# Side-chain changes in a minibinder for a Xylariales A/B barrel protein

The target is a stress-response A/B barrel domain-containing protein from Xylariales.

Target sequence: MTLTRIFTFAIADEAAQDFAVSTFNGFKDTCKKNGASYIVATHAAKVKVLKDTSGGAAWTVYASITFQSEDDANYFAHEDPVNQEVKAKNKDMTASFCVIQGSFS

Starting binder sequence: SNNSSSKVSKKEKKELKKYLKEAEKEAKELHKKGDKKAAKKLVKRIEKEINRRAPSMGVKVEMGPKITAPHAISTINMVLALVNAQQ

The two are predicted to dock like this:
């Protein structure tokens, strides 16, 4: 069973948005577990919210990462050194974010 | 396997959707009042309740440390859309 983690970010700075998109789209190729690629798919894009009933969440970047298992998703989140370095270098870029996990067939 | 999750989740799905709609209303009211402390407490409770109820549906969330009431409202609506799409 595959599962997907969906990331939404409220990044105001355009250059930071571009960096986030490029970084997420690269994870499929750069992230390794025991020396092998483990990410099934990645997608990322800058987005425009067409309808907002929330009162101003201002999401600007959408990304998704598809994994073969929850174990792989947890490895990405907590252990993957590529992702850990990205998070360490970019924590000031993220004003607010959400990650949602679901299964897609 | 997903079969057990899908079958069991009909009642759980309905109850989660009801909770989320009420939580959205509360978040909007707290935001309108400007009660940031209560809103932050509500956001933490919403994340906990989704993660308590939704794993049987294959759904989880994580909300970042700077999530505000508008962000939580947006997240609630995304979770509702995701839960509905998995019927």

All structures and binding outcomes described here are computed predictions, not measurements.

1. Seemingly, the K60→S, P70→N variant has about the same predicted affinity as the starting design. In the binder's strand, K60 forms a salt bridge with target E70, while P70, in its third helix, rests against target loop residues S54 to G56. The variant cannot be placed reliably on the target, so the new contacts are unknown. The starting sequence remains the working design.

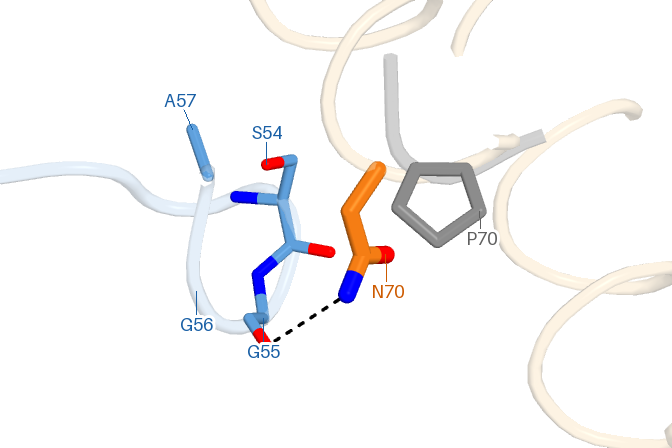
P70→N beside target S54, G55, G56 and A57, with the old side chain gray, the new one orange and the target blue. Dashes in these pictures mark polar contacts in a single prediction; the description keeps to bonds found in a majority of the models.

2. For H71→Q, the model expects binding to rise. In the third helix, histidine hydrogen-bonds to the backbone of target A57 and lies against A57 and W59. Glutamine preserves these contacts and adds a hydrogen bond to target S96, probably because its flexible amide can reach partners in both loops. The mutation joins the working design.

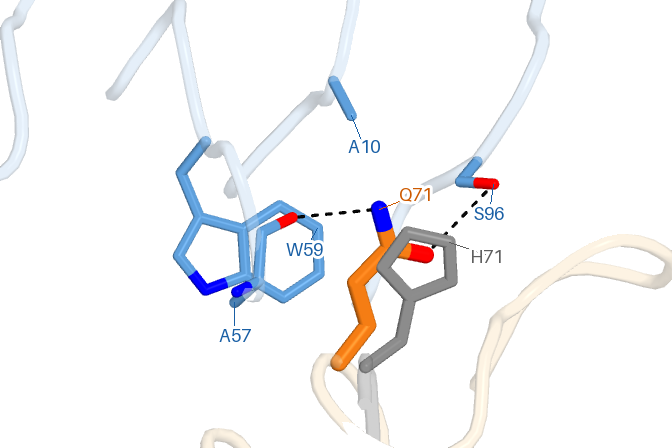
H71→Q among target A10, A57, W59 and S96.

3. The predicted outcome of G58→K with M63→V is a gain in binding. Both original residues only graze the target. Now the loop lysine meets target M1, and the valine, a residue well suited to strands, meets target C98. Binder K66 gains a backbone hydrogen bond with target A95, although Q71 loses its bond to target S96. Neither mutation can be credited alone, and both are carried forward.

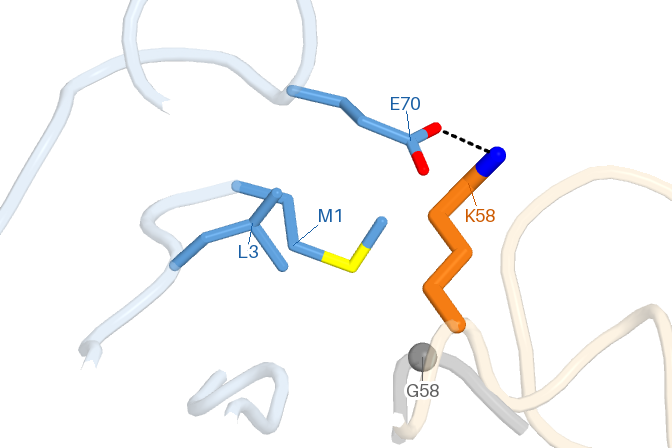
G58→K with target M1, L3 and E70.

4. The K60→T, G64→N variant has a lower modelled affinity than the working design. Threonine keeps the backbone pairing with target Q101 but gives up lysine's links to target E70 and N74. Asparagine, just beyond the binder's strand, adds hydrogen bonds to the backbone of target A95 and F97, yet the binder shifts and its P65 and K66 lose their hold on A95. A side chain at 64 may be hard to accommodate. Neither mutation is kept.

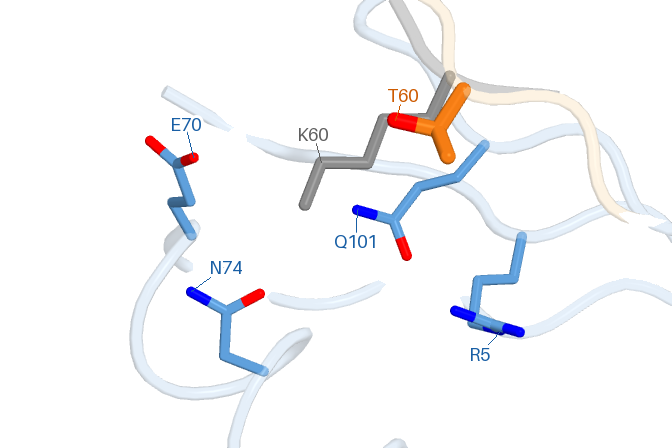
K60→T with target R5, E70, N74 and Q101.

5. For T75→V, binding is expected to fall. This third-helix mutation exchanges a hydroxyl for a methyl, and both residues sit against target C98. Elsewhere Q71 regains its bond to target S96, but binder K60, E62 and P65 lose contacts with target N74, F97 and A95, respectively. The cost may therefore lie in a small resettling of the interface. Threonine stays.

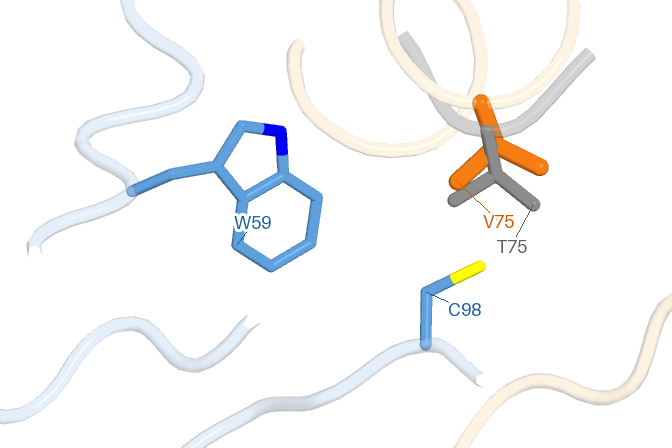
T75→V next to target W59 and C98.

6. The computed outcome of V59→H with N77→T is a large loss of binding. Binder loop position 59 only brushes target Q101 in either form, and helix position 77 loses a marginal contact with target T53. These direct changes explain little. Binder V63 and M78 both come away from target C98, which suggests an indirect disturbance of packing. The variant is set aside.

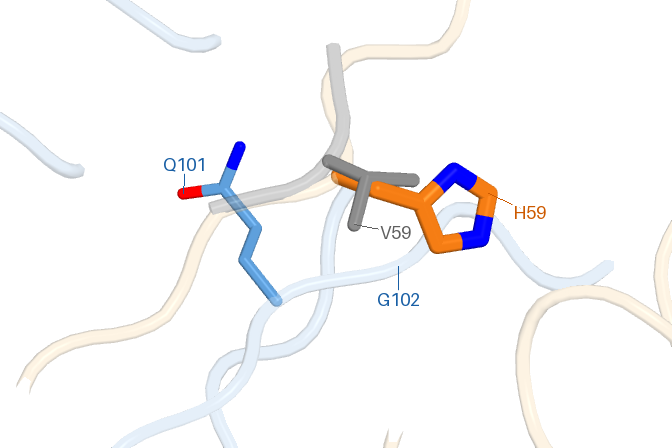
V59→H near target Q101 and G102.

7. The K60→I, V63→F variant appears, in the model, to have lower affinity. Isoleucine still touches target Q101 but cannot make lysine's polar links to target E70 and N74. Phenylalanine meets target C98 as valine does, and its bulk may redistribute the neighboring packing: the third helix gains contact with target I100, while binder V61 leaves I100 and M78 leaves C98. The working design is unchanged.

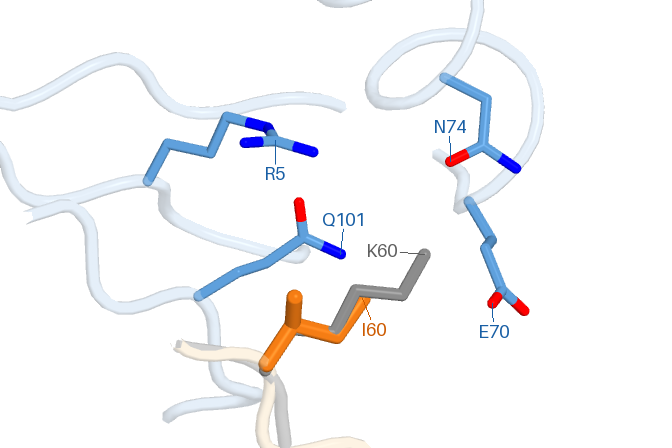
K60→I with target R5, E70, N74 and Q101.

8. For K60→M with P70→A, the model expects binding to hold. Methionine forfeits the salt bridge to target E70, but it removes a positive charge near target R5 and lies along target I100 and Q101, effects that may offset one another. Alanine retains proline's contacts with target S54 and G56, missing only G55. With no clear advantage, the pair is not adopted.

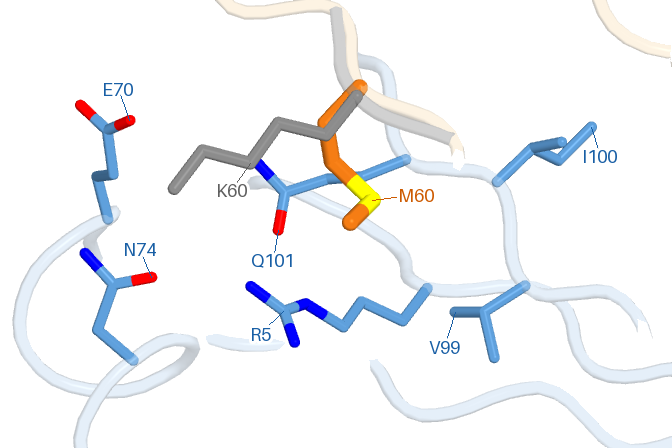
K60→M among target R5, E70, N74, V99, I100 and Q101.

9. The predicted outcome of G64→V with M78→I is a large loss of binding. In the working design, G64 pairs with the backbone of target F97, and M78 extends from the third helix to target W59 and C98. Branched side chains might crowd the first site and fall short at the second, but the variant's placement is too uncertain to tell. Both mutations are dropped.

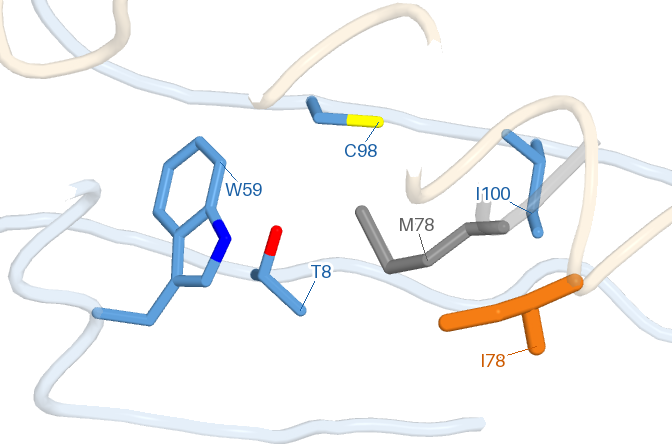
M78→I, overlaid on the earlier design's pose, with target T8, W59, C98 and I100.

10. Seemingly, the V61→L, Q71→R variant has far lower predicted affinity. Binder V61 ordinarily touches target I100 from the strand, and Q71 fits against target A57 and W59. No dependable arrangement of the complex emerges, so crowding by the larger replacements is only a conjecture. Neither is retained.

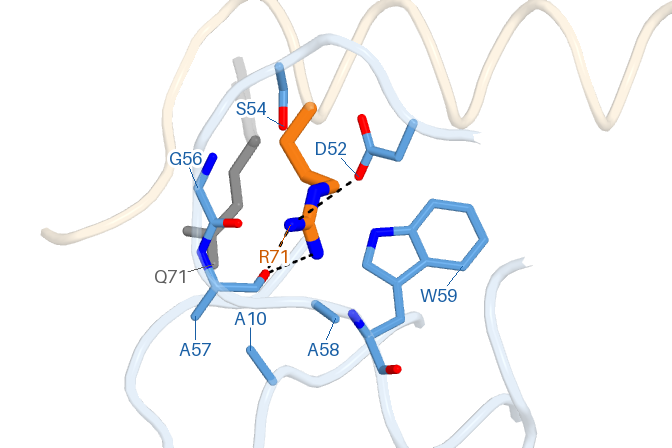
Q71→R with target A10, D52, S54 and G56 to W59.

11. For A39→L with V63→L, the model expects binding to rise. Position 39, in the binder's second helix, has no lasting target contact before or after, and L63 touches target C98 less than valine does. However, binder K28, M57 and K58 gain hydrogen bonds to target T53, S103 and Q101, respectively. The leucines may act through the binder's internal packing, though their shares cannot be separated. Both enter the working design.

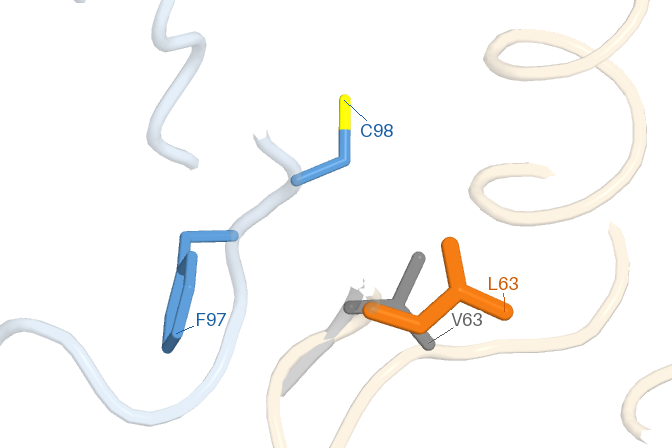
V63→L beside target F97 and C98.

12. The modelled outcome of P70→T with Q71→V is a large loss of binding. Threonine touches target S54 and A57 but lacks proline's contact with target G55 and G56. Valine, short and nonpolar, scarcely reaches the target and cannot reproduce the hydrogen bonds that Q71 currently makes to target A57 and S96. This end of the third helix plausibly loses its anchorage. The variant is discarded.

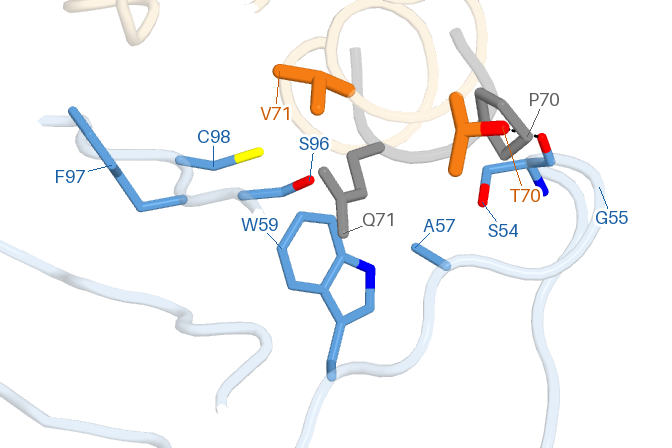
P70→T and Q71→V with target S54, G55, A57, W59 and S96 to C98.

13. The K58→G, T75→V variant has a far lower computed affinity. In the working design, K58 now lies against target L3, forms a salt bridge with target E70 and bonds through its backbone to target Q101. Glycine loses all of this, and neighboring M57 loses its pairing with target S103. V75 still meets target C98. The predicted drop exceeds that for T75→V alone in an earlier background, suggesting that the lysine matters. Neither mutation is kept.

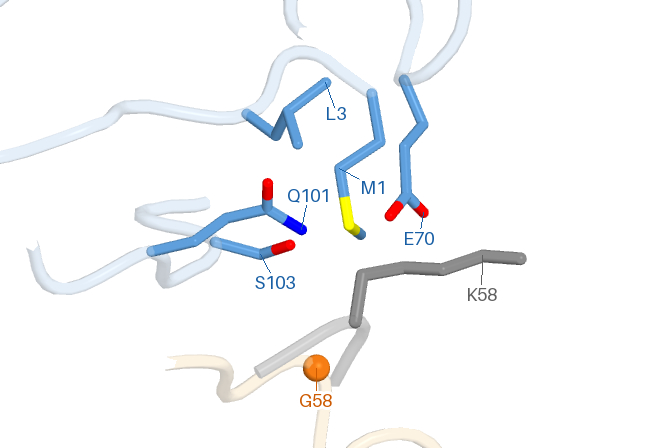
K58→G with target M1, L3, E70, Q101 and S103.

14. For K58→G with I67→M, binding is expected to fall steeply. Methionine reaches from the binder's loop to target W59, which isoleucine only skims. Yet the lysine's contacts again disappear, together with the bond between binder M57 and target S103. The recurrence suggests that glycine both removes a useful charge and loosens its loop. The working design stands.

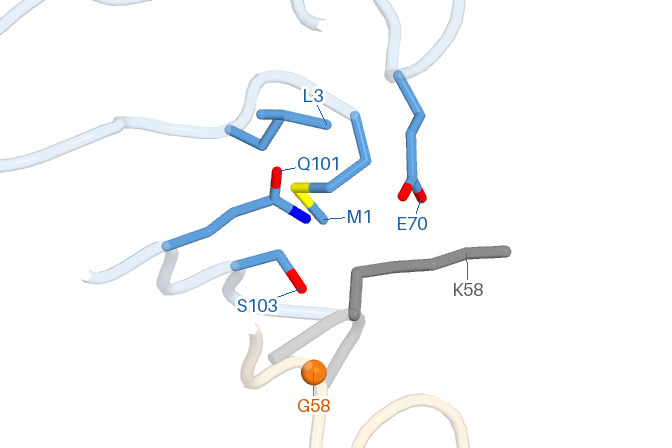
K58→G in this variant, near target M1, L3, E70, Q101 and S103.

15. The predicted outcome of S56→H with S74→T is a large loss of binding. Binder loop residue S56 makes a backbone hydrogen bond to target S103, whereas histidine merely grazes target M1. In the third helix, threonine keeps serine's hydrogen bond to target W59 but leans on target A57 instead, and nearby Q71 loses its bond to target S96. Either site could be responsible, and both serines stay.

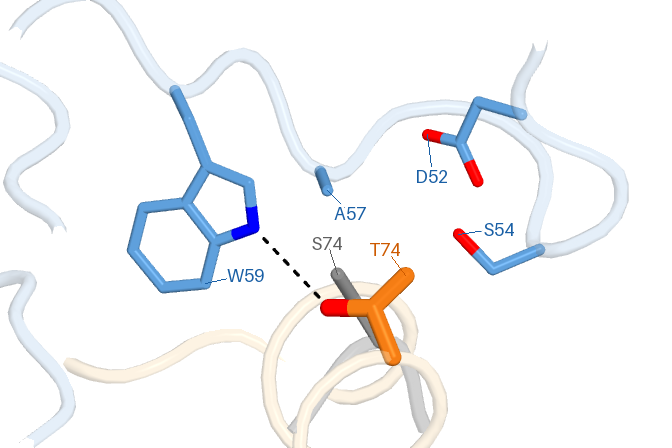
S74→T with target D52, S54, A57 and W59.

16. The I67→V, M78→A variant has, by prediction, far lower affinity. Binder position 67 remains at the fringe of contact. M78, however, currently reaches target T8 and C98, while alanine hardly touches even target I100. A gap in the packing over the target's strands is the likeliest explanation, although the mutations are not tested separately. Neither is adopted.

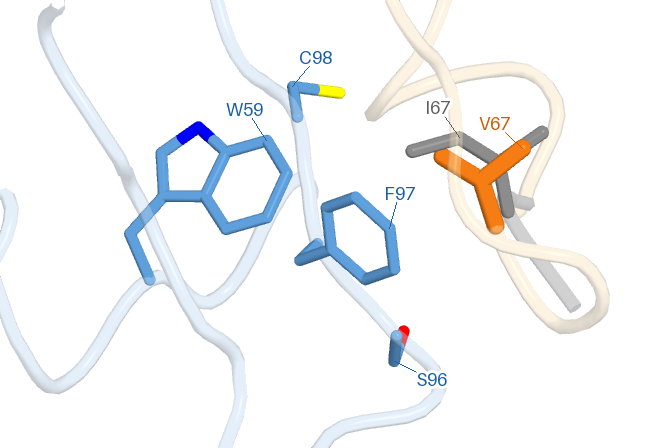
I67→V near target W59, S96, F97 and C98.

17. For K60→R with Q71→N, the model expects binding to fall sharply. Arginine forms a salt bridge to target E70 that K60 now lacks. Asparagine, a methylene shorter than glutamine, keeps the bond to target S96 but engages the backbone of target A58 in place of A57. That altered geometry may be costly, though the contacts do not explain so large an effect. The pair is rejected.

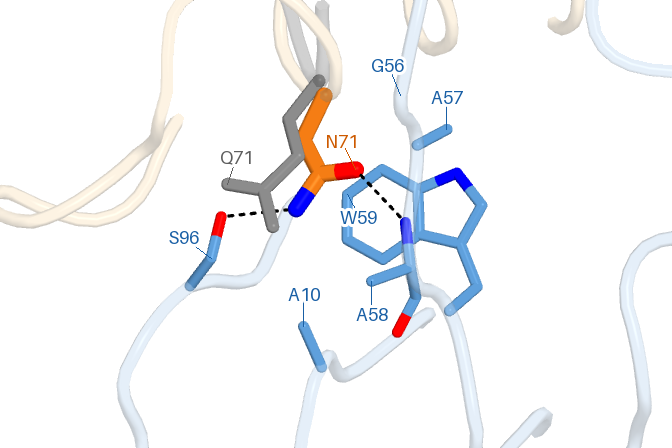
Q71→N among target A10, G56 to W59, and S96.

18. The computed outcome of D35→S with Q86→S is a gain in binding. Binder loop position 35 makes no persistent target contact, and shortening Q86, at the end of the third helix, removes a hydrogen bond to target S103. The benefit seems indirect: binder E62 gains a salt bridge with target R5, and binder T75 and V79 settle onto target I100, although binder K28, K58 and V61 lose contacts. Both mutations are carried forward.

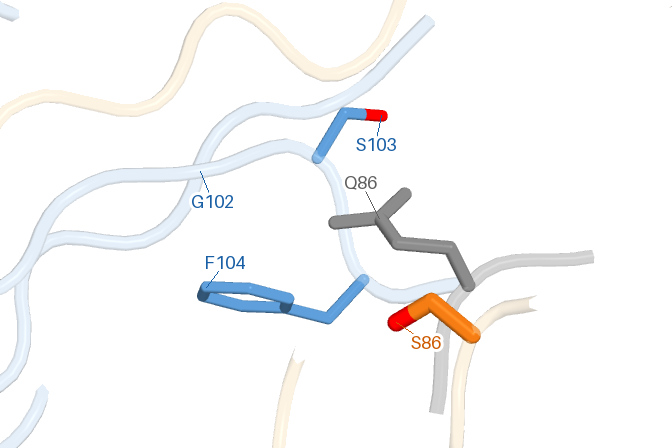
Q86→S beside target G102, S103 and F104.

19. Seemingly, the M57→V, V79→I variant has far lower predicted affinity. Valine in the binder's loop loses methionine's backbone pairing with target S103. Isoleucine in the third helix, despite being larger, makes less contact with target I100, and binder E62 loses its salt bridge to target R5. The new shapes may unsettle a close fit. Neither mutation is kept.

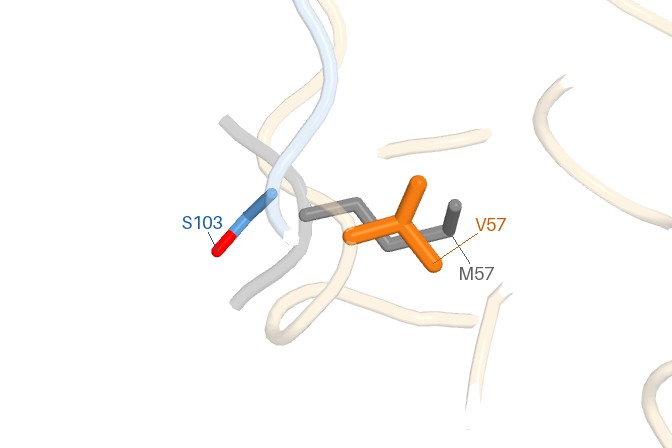
M57→V next to target S103.

The best design overall is variant 18, which carries D35→S, A39→L, G58→K, M63→L, H71→Q and Q86→S. It is predicted to bind far better than the starting design, with a confidently modelled interface.

Final binder sequence: SNNSSSKVSKKEKKELKKYLKEAEKEAKELHKKGSKKALKKLVKRIEKEINRRAPSMKVKVELGPKITAPQAISTINMVLALVNASQ

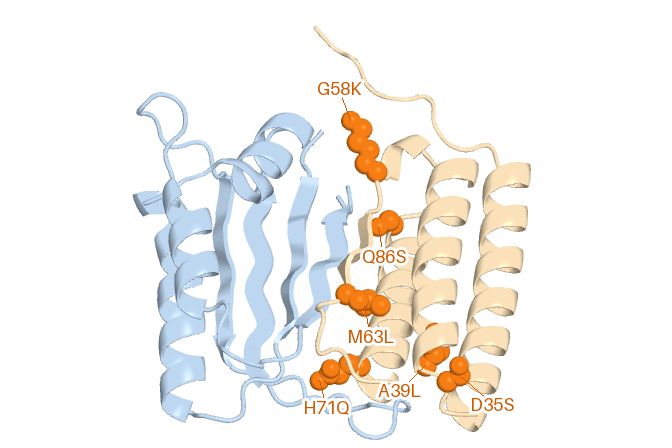
The final complex, with the target pale blue, the binder pale orange and side chains that differ from the start as orange spheres.

The predictions favor a binder that pairs its backbone along the target's C-terminal stretch, with binder positions 57, 60, 62 and 64 meeting target S103, Q101, V99 and F97. Complementary charges accompany this pairing: lysine at 58 for target E70, and glutamate at 62 for target R5. Position 60 appears more tolerant, since some variants without its lysine hold level.

In the binder's third helix, the best-supported choices are glutamine at 71, bridging target A57 and S96, and threonine rather than valine at 75, each tested alone. The favored design also sets proline at 70 against the target's S54 to G56 loop and serine at 74 against target W59. Nonpolar M78, V79 and L82 cover the patch around target I100. Leucines at 39 and 63 and serines at 35 and 86 are favored as pairs, despite little direct contact.

The predictions disfavor glycine at 58, shorter or branched residues at 78, and arginine, valine or asparagine at 71. They also argue against a side chain at 64, valine at 57 and added bulk at 74 or 79. These cautions come from paired mutations, so each is less certain than a change tested alone.